# Exploring a minibinder's interface with a YbaK-domain protein

The target, a YbaK/aminoacyl-tRNA synthetase-associated domain-containing protein: MKKEEFAALNFIGKVFLPGQIDENKSYGQQVQETENDPVFKKFIERNGLSNQRASLVVFAPETFMFWYGVVTDKKINQLPKQLNHFNLPASEVAEIETNNMNLSFFGQPLNFVIPTFLDKLAQSDVVFHENPGDSKNPYLLTTLNLSTKKLAQILYLDASVQK

The starting minibinder, 79 residues long: SEDDENLTPEQKNAKKILRKMLERFKRLYKKAKDPEERLQVISLFLQMGITYHKAVFGDEDKEFLKELLEEFLEFVKSQ

Backbone model:
């Protein structure tokens, strides 16, 4: 685990709502749909982003959004209408890296993945909101480099609860 | 209203959630320590509200989205 400063980032992909989650609390079908989407495939190829994948959970008081796609600090000038864009702010984050991972990670149950990650952060004395939706920065970002197979799970931190 | 009669259960629930988001973001705005944090709260509200609305309504019911955004703007002006 390490704390670090992230510059602002652009997340581009597809967004999915809680009603679309499957009975195993996974978005695996939606991940597969995105991977098979020719608009997404063409976009990431054109922009040199094919060697990564990412997911983003954005928490809110009564809901959340699950995003799947790519994340970049590049300026994106022509976003296809079929894709969604989220601007992630510059922020301090807490990060855990894992080796030897692959795309199957994004199909794992969120009710296992999220609590497991947060429990590891709590063991490291990272301060964060008990309810993620109360944070000014309610983002859980996961990135996978397909060449190195390195996965990063990243919690954005709320400066107001830091010391 | 007549608009409510044409909405799916998902769309009715989404309007309720968007209004709860609005009230939550008003509270976050008031708690923000300085102008930079206030701008970040505005940005987050705009991004979440617009994205969530588009995911449920597509390009429909932009009038509700407009009302939601205008209410937040009026709140900000009153602070």
């Amino acid at each position: 685990m390490k704390k670090e400063e992230f510059a602002a980032l652009n997340f581009i992909g597809k967004v999915f709502l809680p009603g679309q989650i499957d009975e195993n609390k996974s978005y695996g079908q939606q991940v597969q749909e995105t991977e098979n989407d020719p608009v997404f495939k063409k976009f990431i190829e054109r922009n040199g982003l094919s060697n990564q994948r990412a997911s983003l959970v954005v928490f809110a008081p009564e809901t959340f959004m699950f995003w799947y796609g790519v994340v970049t600090d590049k300026k994106i000038n022509q976003l296809p209408k079929q894709l969604n864009h989220f601007n992630l702010p510059a922020s301090e984050v807490a990060e855990i890296e894992t080796n030897n991972m692959n795309l199957s990670f994004f199909g794992q149950p969120l009710n296992f993945v999220i609590p497991t990650f947060l429990d590891k952060l709590a063991q490291s004395d990272v301060v964060f909101h008990e309810n993620p939706g109360d944070s000014k920065n309610p983002y859980l970002l996961t990135t996978l480099n397909l060449s190195t197979k390195k996965l990063a799970q990243i919690l954005y931190l709320d400066a107001s609860v830091q010391k | 209203s007549e608009d409510d009669e044409n909405l799916t259960p998902e769309q009715k629930n989404a309007k309720k959630i968007l209004r709860k988001m609005l009230e939550r973001f008003k509270r976050l705005y008031k708690k923000a320590k300085d102008p930079e944090e206030r701008l970040q709260v505005i940005s987050l509200f705009l991004q979440m509200g617009i994205t969530y609305h588009k995911a449920v309504f597509g390009d429909e019911d932009k009038e509700f989205l407009k009302e939601l955004l205008e209410e937040f703007l009026e709140f900000v002006k009153s602070q």

The target's site is a largely hydrophobic strand surface that includes Val15, Val58, Ala60, Met65, Trp67, Phe86 and Tyr139, bordered by loops carrying Leu17, Pro61, Glu62, Lys136 and Pro138. The binder lays helix 3 across it, with helix 2 alongside. Every structure and every effect on binding described here comes from computation rather than experiment.

## 1. What does Gln47→Arg do?

Binder Gln47, in helix 3, rests against target Phe86 and Asn87 and hydrogen-bonds to the Asn87 backbone. The variant comes out far behind the starting design in the prediction. It has no reliable bound arrangement, perhaps because the longer, charged arginine cannot reproduce glutamine's fit.

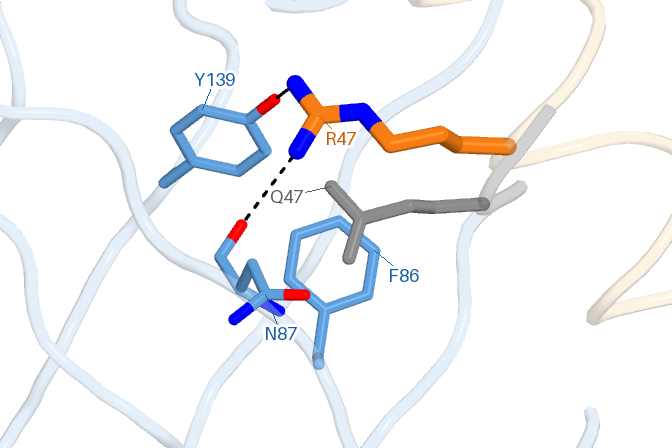
Gln47→Arg, with the old side chain gray, the new one orange, and target Phe86, Asn87 and Tyr139 blue. The close-ups each come from a single predicted structure, whose polar contacts are dashed; only those that persist from model to model count as bonds in the text.

## 2. How does Thr51→Val fare?

Binder Thr51, in helix 3, touches target Val15, Met65 and Trp67. The prediction is about level, so the starting design stays. The similarly shaped valine keeps these contacts, suggesting that threonine's hydroxyl is dispensable.

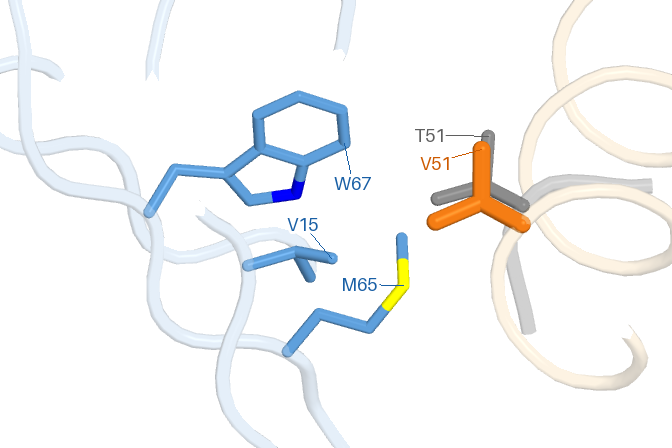
Thr51→Val beside target Val15, Met65 and Trp67.

## 3. What follows from Gly49→Ser + Glu71→Asp?

Neither binder Gly49 (helix 3) nor Glu71 (helix 4) consistently touches the target. The pair comes out ahead in the prediction and becomes the running best. The new residues make no steady contact either, and binder Glu37 now lies near the like-charged target Asp158, so the contacts do not explain the gain.

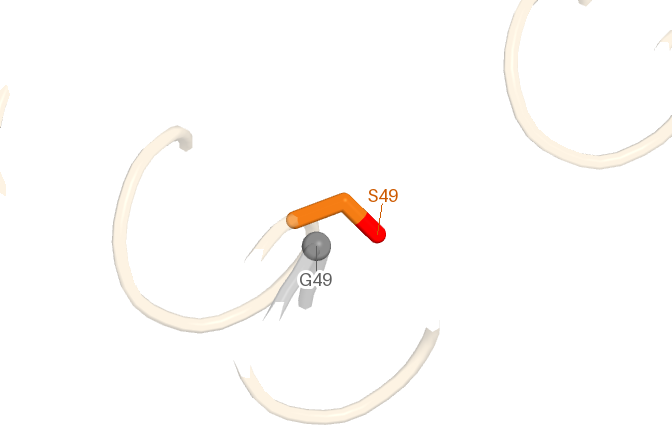
Gly49→Ser, with no target residue close enough to draw.

## 4. What about Arg24→Ile + Lys33→Asn?

Binder Arg24, in helix 2, meets target Pro61 and forms a salt bridge with Asp134, while the binder's loop residue Lys33 grazes target Ala159. The pair is predicted to destabilize the complex greatly. Ile24 keeps only Pro61, Asn33 has no steady partner, and binder Ile17 and Tyr52 leave target Thr63. Together these losses may outweigh a new bridge from binder Lys20 to target Glu62.

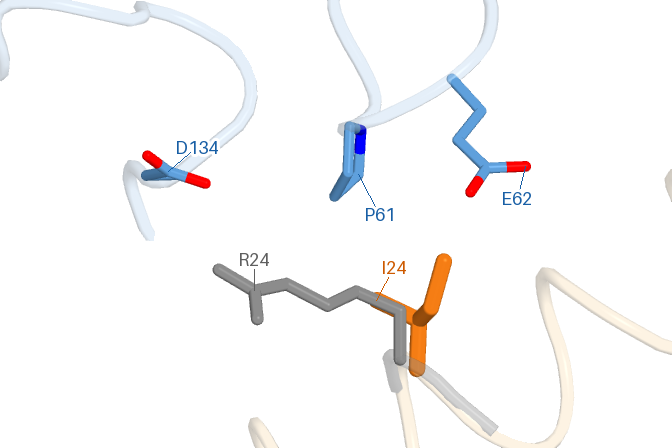
Arg24→Ile beside target Pro61, Glu62 and Asp134.

## 5. What does Leu28→Phe change?

Binder Leu28, in helix 2, brushes target Asp134 and Lys136. Predicted stability hardly moves, and leucine stays. The ring contacts both residues more fully and binder Lys20 bridges to target Glu62, but a charged loop may offer an aromatic group little reward.

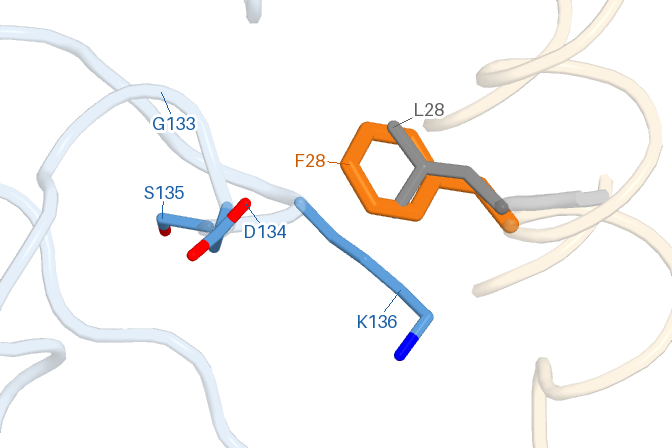
Leu28→Phe near target Asp134 and Lys136.

## 6. How does Arg24→Lys compare?

Binder Arg24 contacts target Pro61 and pairs with Asp134. The variant comes out roughly even in the prediction and is not kept. Lysine retains Pro61 without the salt bridge, suggesting that losing this bridge does not alone explain variant 4.

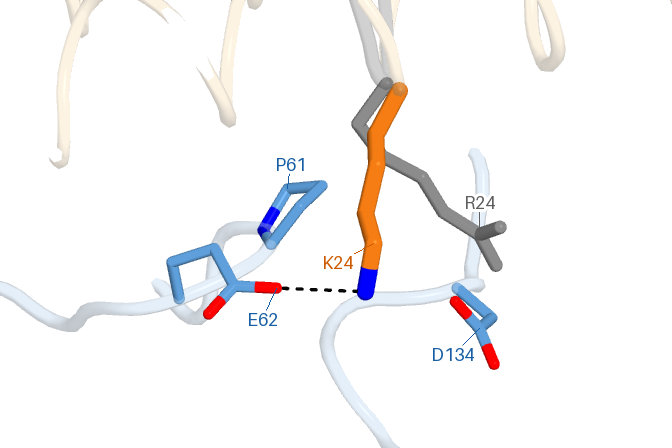
Arg24→Lys beside target Pro61, Glu62 and Asp134.

## 7. What happens with Ile17→Met + Met48→Glu?

Binder Ile17 (helix 2) touches target Thr63, and binder Met48 (helix 3) covers target Val58, Ala60 and Met65. This variant falls far behind in the prediction and cannot be placed dependably on the target. Burying glutamate's charge among nonpolar groups is a likely cause, though neither replacement is tested alone.

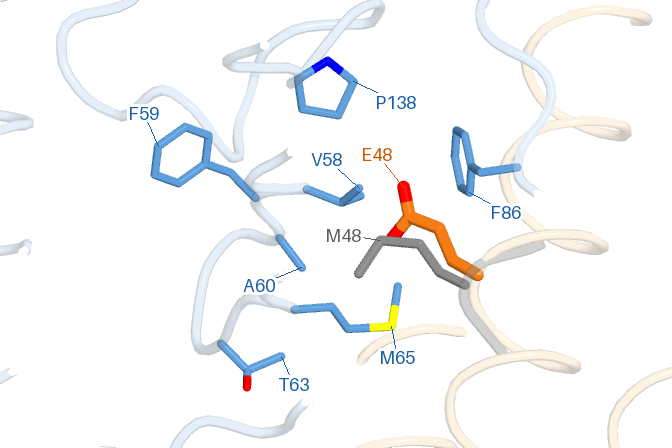
Met48→Glu among target Val58, Ala60 and Met65.

## 8. Where does Gln40→Ile + Tyr52→Ile lead?

In binder helix 3, Gln40 skims target Pro89, Ala90 and Asn137, while Tyr52 lies against target Leu17 and Thr63. Strong destabilization of the complex is predicted. Ile40 only grazes target Lys136, and Ile52 shifts to target Met65. Isoleucine may lack the tyrosine ring's reach, but either replacement could be responsible.

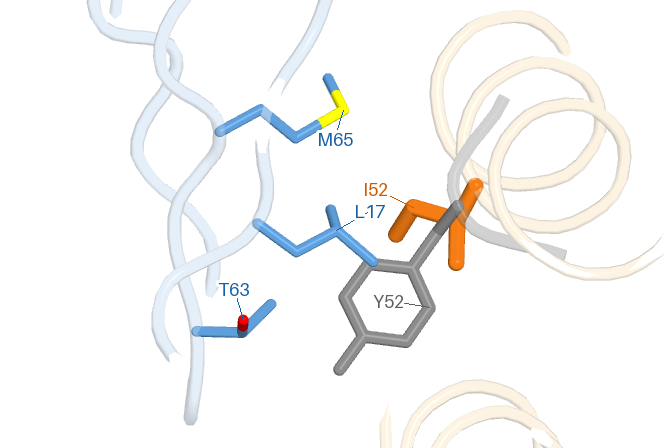
Tyr52→Ile beside target Leu17, Thr63 and Met65.

## 9. How does Leu44→Ile + Lys54→Arg fare?

On binder helix 3, Leu44 contacts target Pro138 and Tyr139, and Lys54 has no steady partner. The pair comes out behind in the prediction. Ile44 keeps both contacts, Arg54 brushes target Lys81 and Asn84, and binder Tyr52 loses target Thr63. Isoleucine's branching near the backbone might alter how the helix sits, though its effect is not isolated.

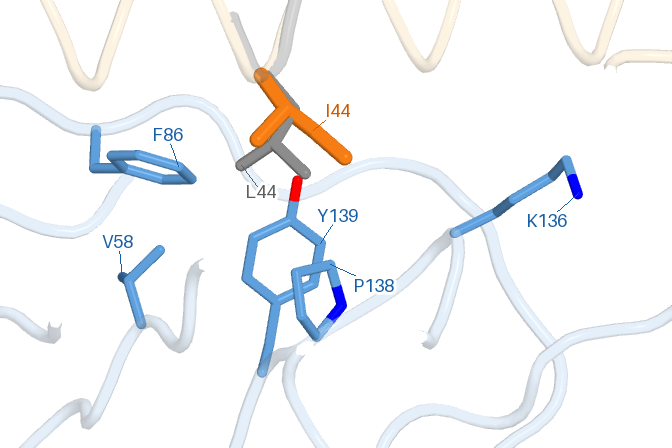
Leu44→Ile near target Phe86, Pro138 and Tyr139.

## 10. What does Lys31→Tyr + Val56→Tyr do?

Binder Lys31 (helix 2) lightly touches target Lys136, as binder Val56 (helix 3) does target Leu17. The replacements are predicted to destabilize the complex sharply. Tyr31 makes no lasting contact, while Tyr56 settles against Leu17. These contacts leave the large loss unexplained.

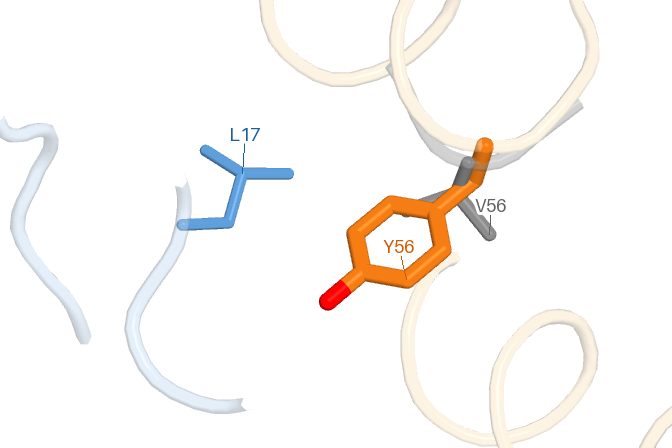
Val56→Tyr beside target Leu17.

## 11. What about Leu44→Phe?

Binder Leu44 rests on target Pro138 and Tyr139. This replacement is predicted to stabilize the complex greatly, and it joins Ser49 and Asp71 in the running best. Phe44 keeps both partners and also reaches target Val58, Ala60, Pro61 and Phe86, probably filling a hydrophobic hollow that leucine and isoleucine leave partly empty.

Helix 2 changes its contacts too: binder Arg24 switches its salt bridge from target Asp134 to Glu62, binder Phe25 meets target Pro61, and binder Ile17 leaves target Thr63. Binder Glu37 also no longer lies near target Asp158.

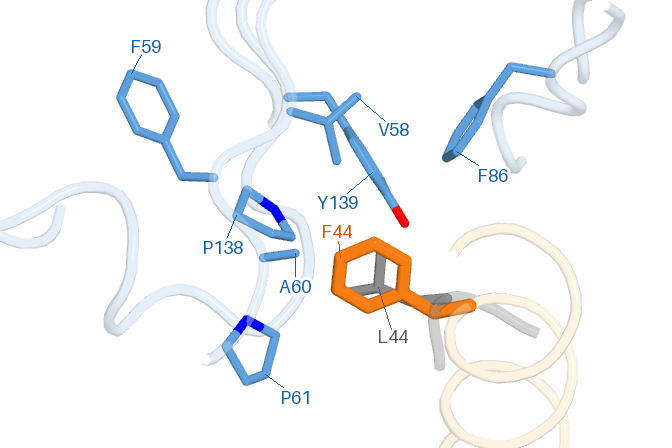
Leu44→Phe among target Val58, Ala60, Pro61, Phe86, Pro138 and Tyr139.

## 12. What follows from Met21→Phe + Gln40→Ser?

Binder Met21 (helix 2) skims target Pro61, Glu62 and Thr63, and binder Gln40 skims target Pro89 and Asn137. The prediction puts the pair far behind the running best. Phe21 presses on target Ala60 and Thr63, while Ser40 has no steady contact. Despite some gains elsewhere, binder Arg24 loses target Glu62 and binder Phe25 loses target Pro61, so the added bulk may displace helix 2.

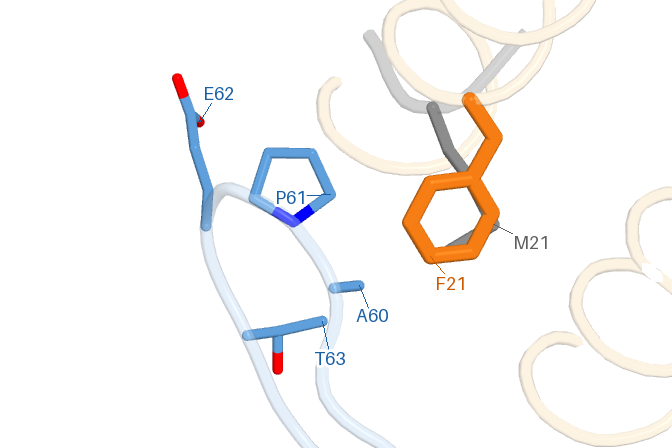
Met21→Phe beside target Ala60, Pro61, Glu62 and Thr63.

## 13. How does Glu37→Met + Phe44→Asp compare?

Binder Glu37, in helix 3, forms a salt bridge with target Lys136, and binder Phe44 occupies the hydrophobic hollow. The pair is predicted to destabilize the complex severely, and no trustworthy bound structure emerges. A small, charged aspartate probably suits the hollow poorly, and removing the bridge may add to the cost.

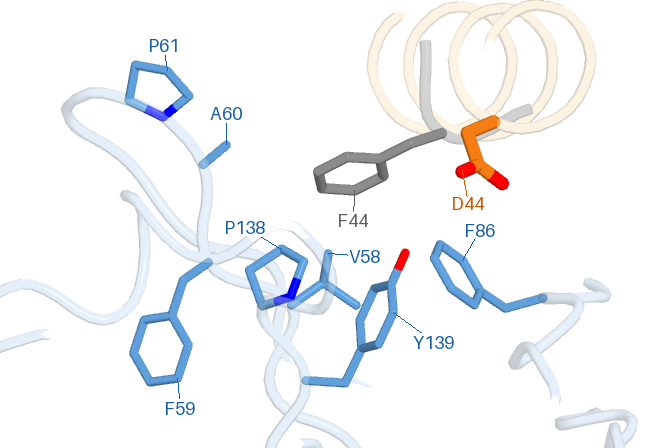
Phe44→Asp among target Val58, Phe86, Pro138 and Tyr139.

## 14. What happens with Leu28→Phe + Lys31→Glu?

Binder Leu28 now grazes target Pro61, while binder Lys31 has no steady partner. The variant comes out far behind in the prediction. Phe28 touches target Lys136 and Glu31 bridges to it, but binder Arg24 and Phe25 lose target Glu62 and Pro61, respectively. The new contacts may come at the expense of helix 2's fit.

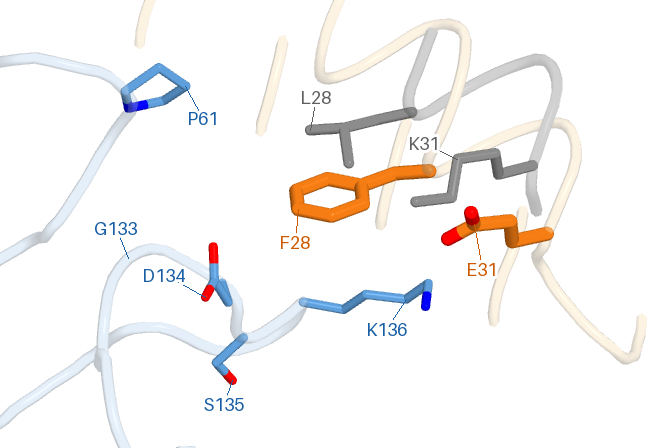
Leu28→Phe + Lys31→Glu near target Pro61, Asp134 and Lys136.

## 15. What does Leu28→Phe do alone on this running best?

Binder Leu28 again starts in light contact with target Pro61. The single replacement lands far behind in the prediction. Phe28 meets target Pro61 and Asp134, while binder Phe44 loses Pro61 and binder Glu37 no longer rests against target Lys136. Since the same replacement is neutral alongside Leu44 in variant 5, the two rings may compete for space.

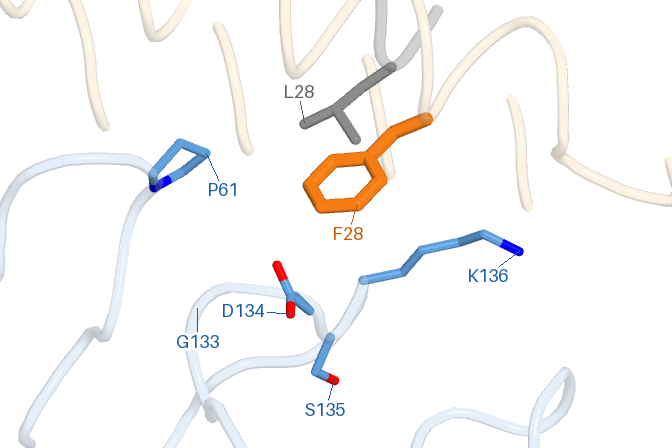
Leu28→Phe near target Pro61, Asp134 and Lys136.

## What does this target want from a binder?

The overall best is variant 11, which carries Leu44→Phe + Gly49→Ser + Glu71→Asp and comes out far ahead of the start in the prediction, with a confidently modelled interface.

Its sequence: SEDDENLTPEQKNAKKILRKMLERFKRLYKKAKDPEERLQVISFFLQMSITYHKAVFGDEDKEFLKELLEDFLEFVKSQ

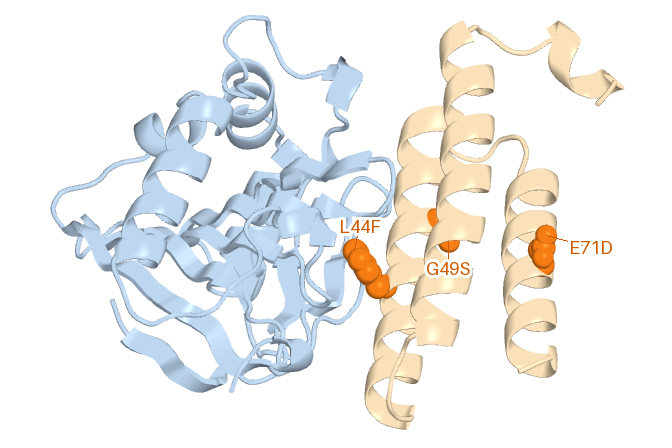
The final complex, with the target pale blue, the binder pale orange and the side chains that differ from the start as orange spheres.

The predictions favor a mostly nonpolar face on binder helix 3, above all phenylalanine at position 44. Beside it, the modelled interface uses hydrophobic Met48, a small branched residue at 51 (threonine or valine), the ring of Tyr52, and Gln47 with its hydrogen bond to the target backbone. At the rim, binder Arg24 and Glu37 pair with target Glu62 and Lys136, though neither bridge is shown to be essential. Binder Ser49 and Asp71 are favored as a pair, for unclear reasons.

The predictions disfavor arginine at binder position 47 and phenylalanine at 28 once Phe44 is present. Paired replacements also argue, less directly, against acidic residues at 44 or 48 and isoleucine at 52. Extra contacts at the rim appear to be a poor trade when they disturb the packing around target Pro61.